A phenylalanine on one of the target's helices sits amid the site considered here, a largely helical surface of hydrophobic, polar and charged side chains. The target is a putative hemerythrin-like metal-binding domain-containing protein from Terasakiella.

Target sequence: MIEISWAYKKHSVGNDKLDEQHKMLLNLINQLFVQSSVLVNPEHDKGYGFILDALMKYVDGHLAYEESLLEQIGYADLDNHKIAHQKFLDKVQSLSLESADEGLKKDLVHFLMNWWENHIMTEDMKYKPFVEALSN

The starting design is an 80-residue minibinder: SEDEEILAAIEEARRILEENRDRPTPAVMLRVVKILAAQANRLEAQGMKNPELVRLLEEAQDAFFAYIDSFWEAQARENQ

Computed backbone of the complex, before any changes:
Amino acid sequence: MIEISWAYKKHSVGNDKLDEQHKMLLNLINQLFVQSSVLVNPEHDKGYGFILDALMKYVDGHLAYEESLLEQIGYADLDNHKIAHQKFLDKVQSLSLESADEGLKKDLVHFLMNWWENHIMTEDMKYKPFVEALSN
Amino acid sequence: SEDEEILAAIEEARRILEENRDRPTPAVMLRVVKILAAQANRLEAQGMKNPELVRLLEEAQDAFFAYIDSFWEAQARENQ
């Protein structure tokens, strides 16, 4: 598994604020991947725990911001988008509770990396035409 | 040596934190955490601790959480 790099043509949803938030999420996920690779004692790993806590705090705000924006513009598929977000949060919570050993930490990191890219390239791209108009 | 690397990491982290006290960016704070956590993990594997390193790591963590709080407060104001 390797770090994901931000690629404008691939990942931009055409809105500067959403793009910056997606980049921040990616930075946190990539850092969590790095920390998961150097663990010696999971209970004493301040690096991994810090990044996971920061990620969880940031993701809650990002998802709320995105959903609020989509609601304001009347995005027709908002309910399905919220369902996808809730499924993600539930899965992260489940995997976080199980991450006491090194193998489960890698499962969480793998899930986060795949979700970030797949969610952007599928679900977020559906709203791109509508949020591009706001940036311009 | 390992001792020199730890001291260099501490000095680098302290400088970065001081230079960015008023406007900590995510990239800067994540860089500090990366530098210090790597050394803290190496010491832990040896059964050792460095109190200054731990303190600086906690300072970086607190600054970053404060940044996240401020970031979302600012986003909420812009959307009103």

All structures here are predicted, and every verdict on binding is computed from them rather than measured. Each variant is made from the parent sequence, the best design up to that point, and compared with it.

The binder's W72, on helix 3, lies against the target's Q21, Y58, G61, H62 and Y65. Is the W72Y variant predicted to bind worse than the parent sequence?

Yes, it is worse, and W72 stays. The binder adopts a different pose, with Y72 touching only the target's K57 and Y58. A smaller ring tipped with a polar hydroxyl may fit this patch poorly.

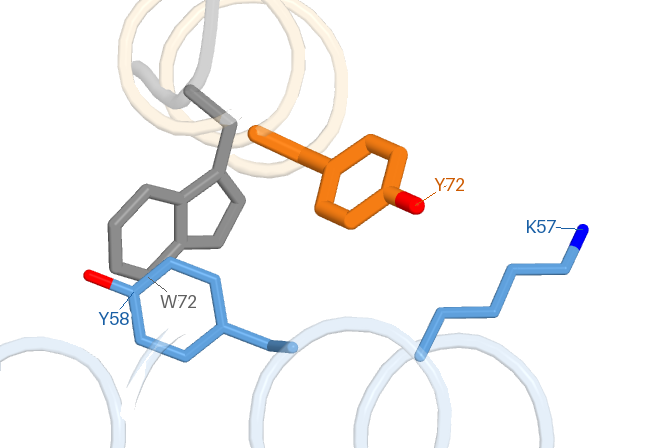
W72Y near the target's K57 and Y58, with the old binder laid onto the new pose, the old side chain gray, the new one orange and target residues blue. In every panel, a dashed line is a polar contact in that particular model; the description keeps to bonds found in a majority of the models.

On the same helix, F65 contacts the target's F50, D53 and A54. After F65L, does predicted binding go down?

No, it goes up, and F65L enters the parent sequence. Leucine keeps the target's F50 and A54 and trades D53 for K57, while the binder's L30 leaves the target's N27. A smaller side chain may let the helix settle more comfortably.

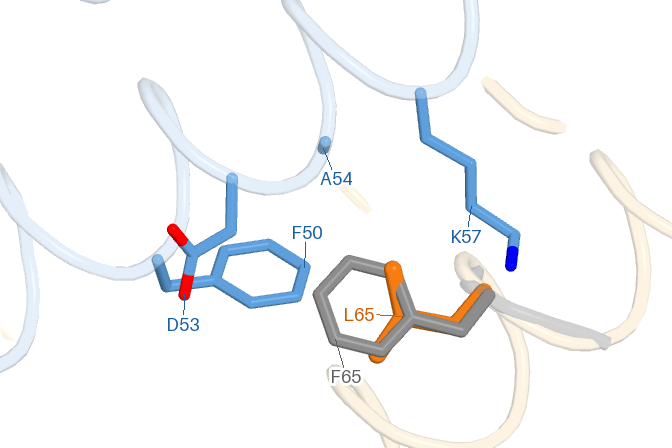
F65L beside the target's F50, D53, A54 and K57.

On binder helix 2, K34 only grazes the target's Q31, and A40 has no consistent partner. Do K34R and A40V together impair modelled binding?

No, they improve it, and both are carried forward. R34 hydrogen-bonds to Q31, and V40 rests against the target's K46. The binder's F64 also gains the target's M24, while its E44 loses the target's H44. Arginine's reach and valine's added nonpolar surface could each help, but their effects cannot be separated.

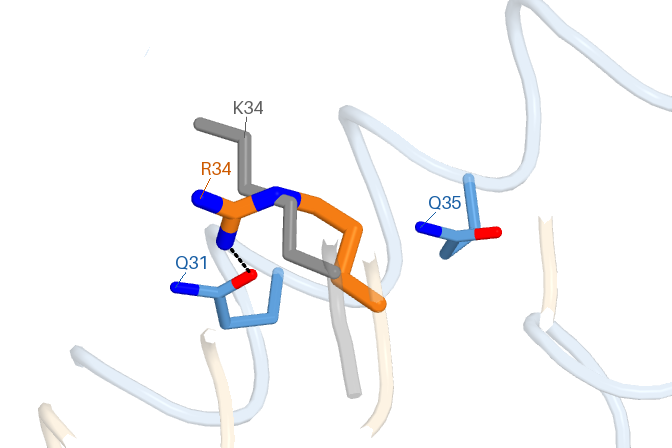
K34R with the target's Q31 and Q35.

The binder's V40 now touches the target's K46, and its D69, on helix 3, forms a salt bridge with the target's K57. What do V40A and D69N together do to predicted affinity?

They lower it sharply, and neither is kept. A40 has no lasting contact, neutral N69 hardly reaches K57, and the binder's F71 loses the target's E20 and Q21, although its E44 regains the target's H44. The lost charge pair, the lost valine contact or both could be responsible.

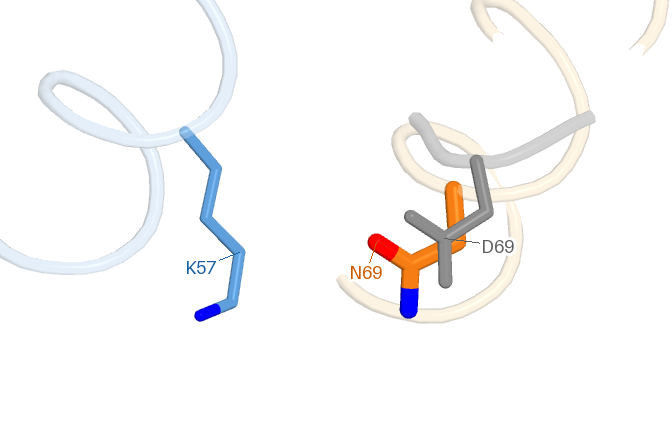
D69N beside the target's K57.

P26, early in binder helix 2, rests on the target's M24. Is the P26R variant expected to gain or lose affinity?

It is expected to lose a great deal, so P26 remains. Arginine still touches M24, but the binder's N41 loses its hydrogen bonds to the target's D45 and K46 backbone, and its F71 loses the target's E20. A long, positive side chain here may disturb the fit well beyond its own neighbourhood.

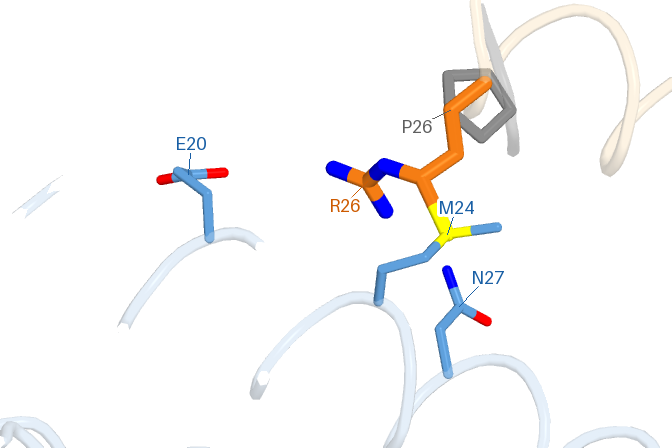
P26R among the target's E20, M24 and N27.

At the end of binder helix 3, N79 just brushes the target's Y65. Is N79D computed to bind worse than the parent sequence?

No, it is better, and the edit is adopted. D79 forms a salt bridge with the target's K17, a plausible source of the gain. Contacts also rearrange elsewhere: the binder's L30, for example, exchanges the target's L28 for Q31 and F50.

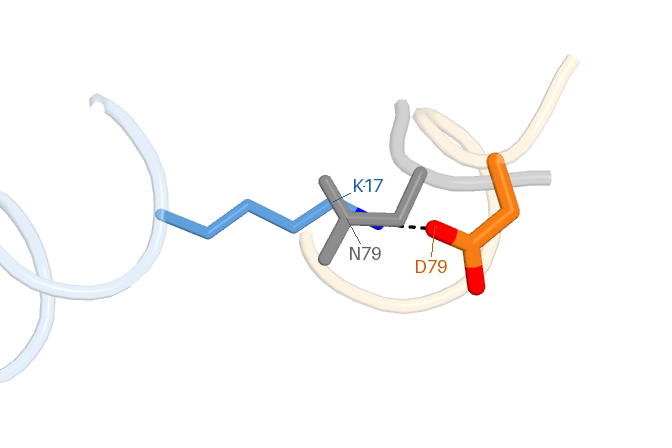
N79D and the target's K17, with the old binder laid onto the new pose.

R42, on binder helix 2, makes only glancing contact with the target's V40. Does predicted binding fall after R42Y?

Yes, steeply, and R42 is retained. Tyrosine finds no stable partner, and the binder's P26 and L30 lose contacts while its L65 and I68 gain some. The local contacts do not explain so large a drop.

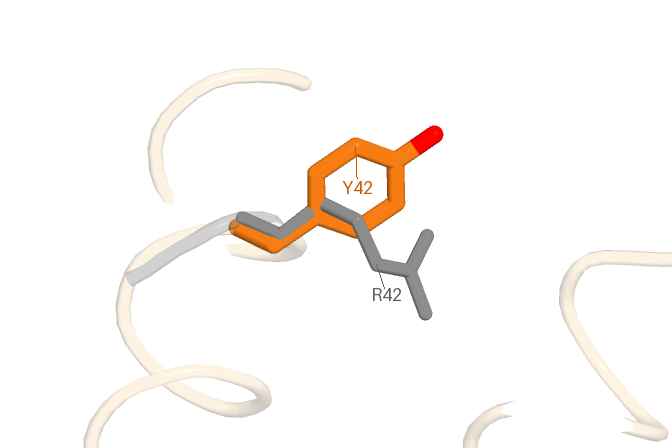
R42Y, with the old binder laid onto the new pose and no target residue close enough to draw.

The binder's L30, also on helix 2, sits against the target's Q31, F50 and I51. Does L30F impair modelled binding?

Yes, severely, so leucine stays. F30 touches the target's N27, L28, Q31 and I51 but not F50, and the binder's P26, R34 and A37 lose their contacts with the target's N27, Q35 and K46, respectively. The bulky ring may prop the rest of the helix away from the surface.

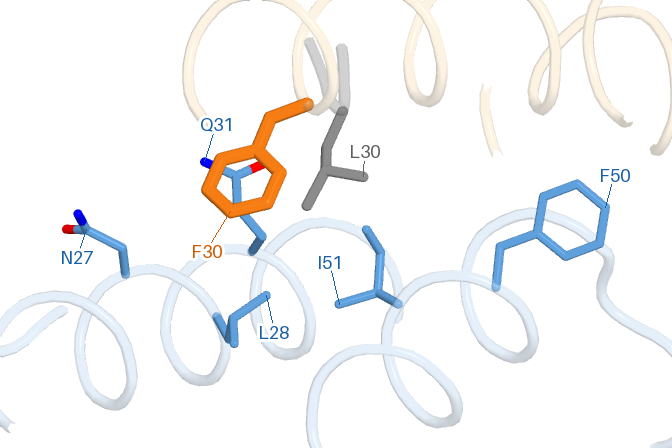
L30F among the target's N27, L28, Q31, F50 and I51.

In the current parent sequence, L65 touches just the target's F50. What does restoring phenylalanine with L65F do to predicted affinity?

It lowers it, and L65 is kept. F65 reaches the target's F50, D53, A54 and K57, yet the binder's P26 and L30 lose contacts on the other helix. Leucine has now been preferred in two backgrounds, which suggests that the ring's wider contact comes at a cost to the overall fit.

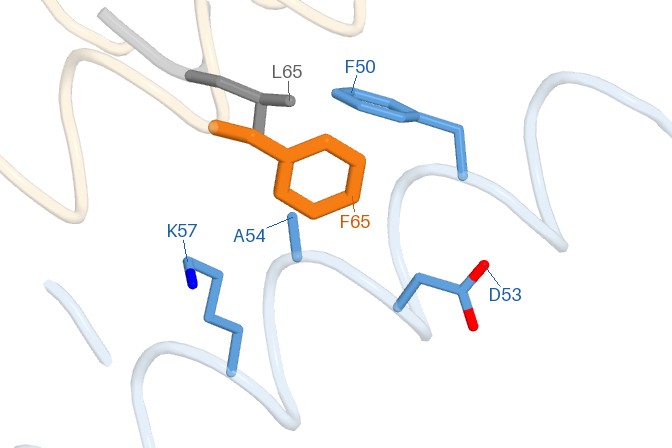
L65F beside the target's F50, D53, A54 and K57.

V33, on binder helix 2, also leans on the target's F50. Should V33L be expected to gain or lose affinity?

A gain is predicted, and V33L joins the parent sequence. The pose shifts, and L33 spans the target's Q31, F50 and I51. The binder's M29 picks up the target's M24 and Y58, its P26 moves from the target's N27 to E20, and its L30 gives up Q31 and F50. The longer side chain probably fills this largely hydrophobic patch better.

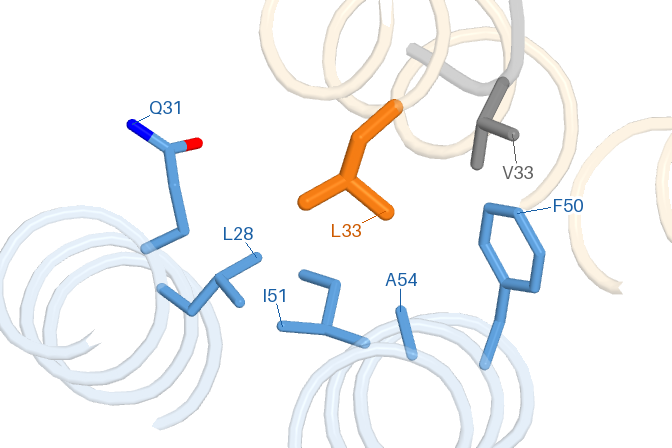
V33L with the target's L28, Q31, F50, I51 and A54, the old binder laid onto the new pose.

One turn along, the binder's A37 touches the target's I51. Is the A37G variant predicted to bind worse than the parent sequence?

No, it is about equivalent, and A37 stays. Glycine only skims the target's F50, so the alanine methyl group seems to contribute little.

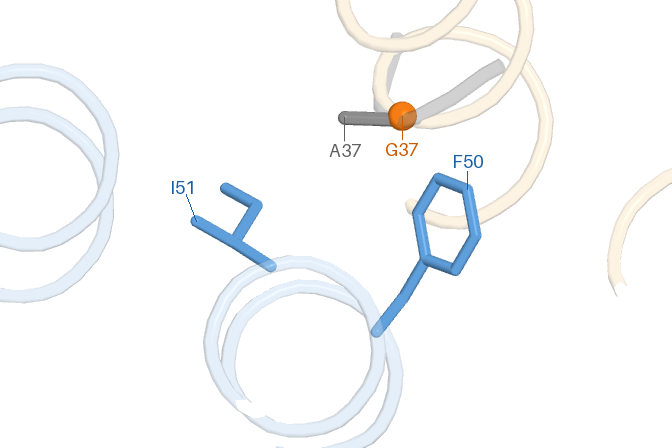
A37G near the target's F50 and I51.

E44, late in binder helix 2, lies against the target's H44 and K46 and hydrogen-bonds to the backbone of D45 and K46, despite the nearby negative charge of D45. After E44H, does computed binding go down?

Yes, it goes down, and the edit is dropped. Histidine still touches the target's H44 and K46, but the hydrogen bonds vanish and the binder's M48 loses K46. Those bonds appear to be worth more than relief from the charge repulsion.

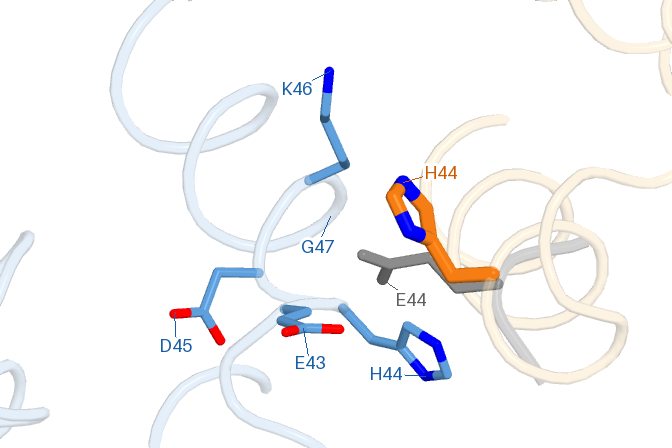
E44H beside the target's E43, H44, D45, K46 and G47.

Near the end of helix 3, the binder's E78 makes a salt bridge with the target's K17. Does E78L impair predicted binding?

No, it is left essentially intact, and the parent sequence is unchanged. Leucine scarcely meets K17. The binder's neighbouring D79 also pairs with that lysine, which may make this glutamate dispensable.

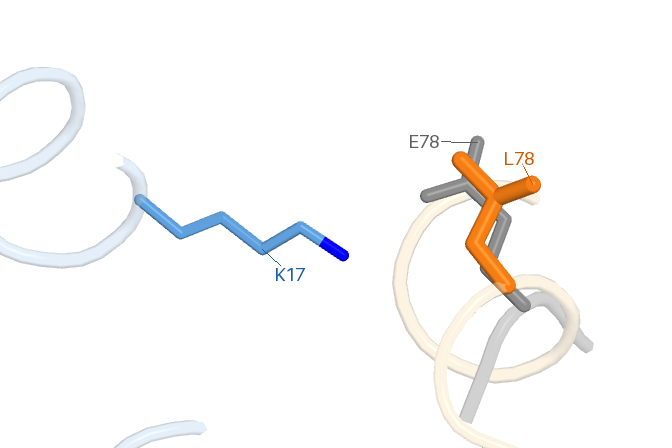
E78L beside the target's K17.

The binder's E44 still contacts the target's H44 and K46 and bonds to the backbone of D45 and K46. What does E44D do to modelled affinity?

It lowers it greatly, so glutamate remains. D44 keeps only the target's H44, and the pose shifts: the binder's P26 and M29 lose contacts while its L30 and F64 gain others. Aspartate has the same charge but is one methylene shorter, probably too short to reach the backbone from the parent pose.

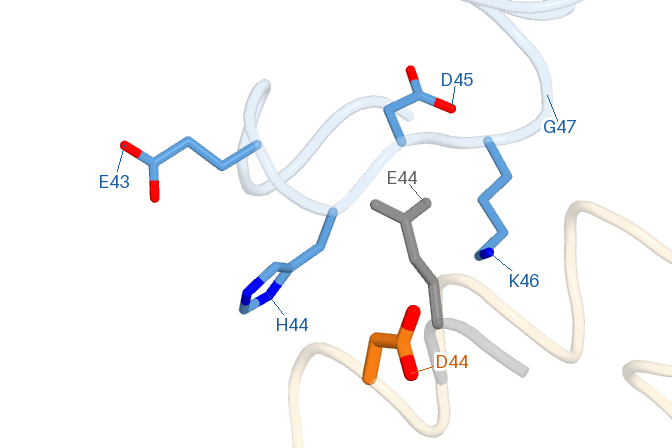
E44D beside the target's E43, H44, D45, K46 and G47.

M29, on binder helix 2, touches the target's M24 and Y58, while the binder's W72 covers the target's Q21, Y58, G61, H62 and Y65. Is a variant with both M29I and W72F expected to gain or lose affinity?

Probably neither, as predicted affinity holds, and the edits are not carried forward. I29 keeps the same partners, and F72 keeps all but Y65. The binder's A37 gains the target's F50, and its Q75 gains the target's K17, including a hydrogen bond from its own backbone. A ring without a hydroxyl appears acceptable at position 72, although the two edits could offset each other.

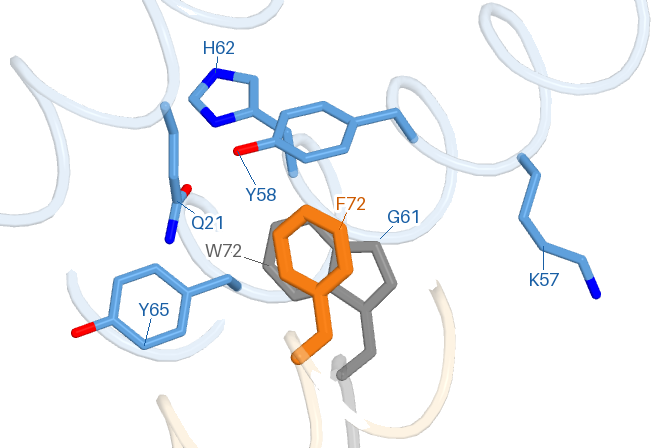
W72F among the target's Q21, K57, Y58, G61, H62 and Y65.

The binder's P26 now lies against the target's E20 and M24. Is P26E predicted to bind worse than the parent sequence?

No, it is roughly equivalent, and proline stays. E26 keeps M24, leaves E20, and both touches and hydrogen-bonds to the target's Y58. Proline itself seems unnecessary, and the new bond may balance the lost contact.

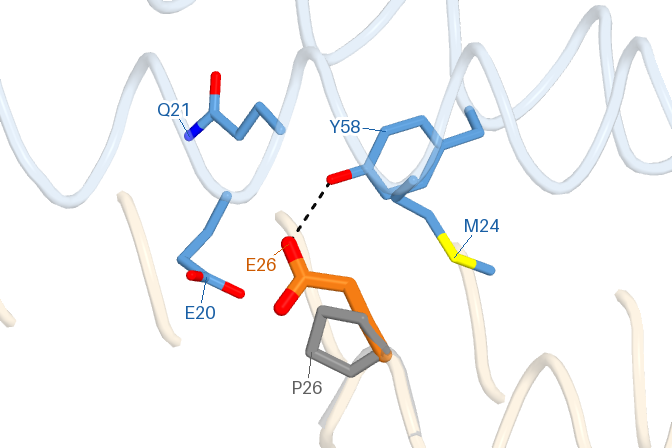
P26E among the target's E20, Q21, M24 and Y58.

The best design overall carries V33L, K34R, A40V, F65L and N79D. It is predicted to bind far better than the starting design, with a confidently modelled interface.

Final sequence: SEDEEILAAIEEARRILEENRDRPTPAVMLRVLRILAAQVNRLEAQGMKNPELVRLLEEAQDAFLAYIDSFWEAQAREDQ

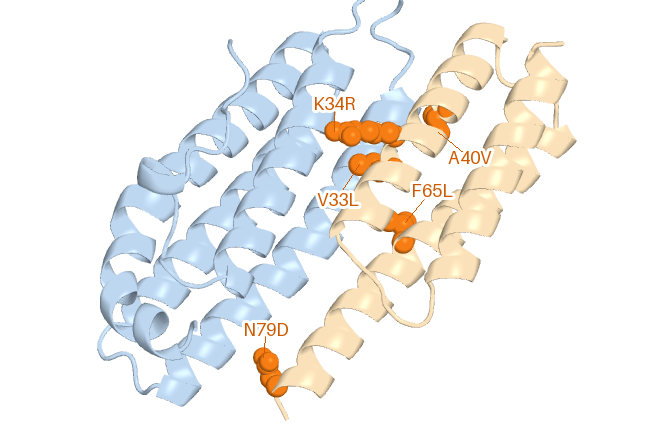
The whole final complex, with the target pale blue, the binder pale orange and the side chains that differ from the start as orange spheres.

The predictions favor a binder that lays two helices across the target's M24, F50, I51, A54 and Y58. In the centre, leucine suits binder positions 30, 33 and 65, alongside F64 and I68. Binder position 72 favors tryptophan against the target's Y58, G61 and H62, with phenylalanine tolerated at least in the company of M29I.

Around this core, the predictions favor polar side chains of suitable reach and charge: glutamate at binder position 44 for the backbone of the target's D45 and K46, and aspartate at 79 for the target's K17. The binder's R34, V40 and D69, which face the target's Q31, K46 and K57, are supported only by paired edits. There is some latitude at binder positions 26, 37 and 78, which accept glutamate, glycine and leucine, respectively.

The binder edits to avoid, on these predictions, are phenylalanine at 30 or 65, tyrosine at 72, histidine or aspartate at 44, arginine at 26, and tyrosine in place of R42, even though that arginine hardly meets the target.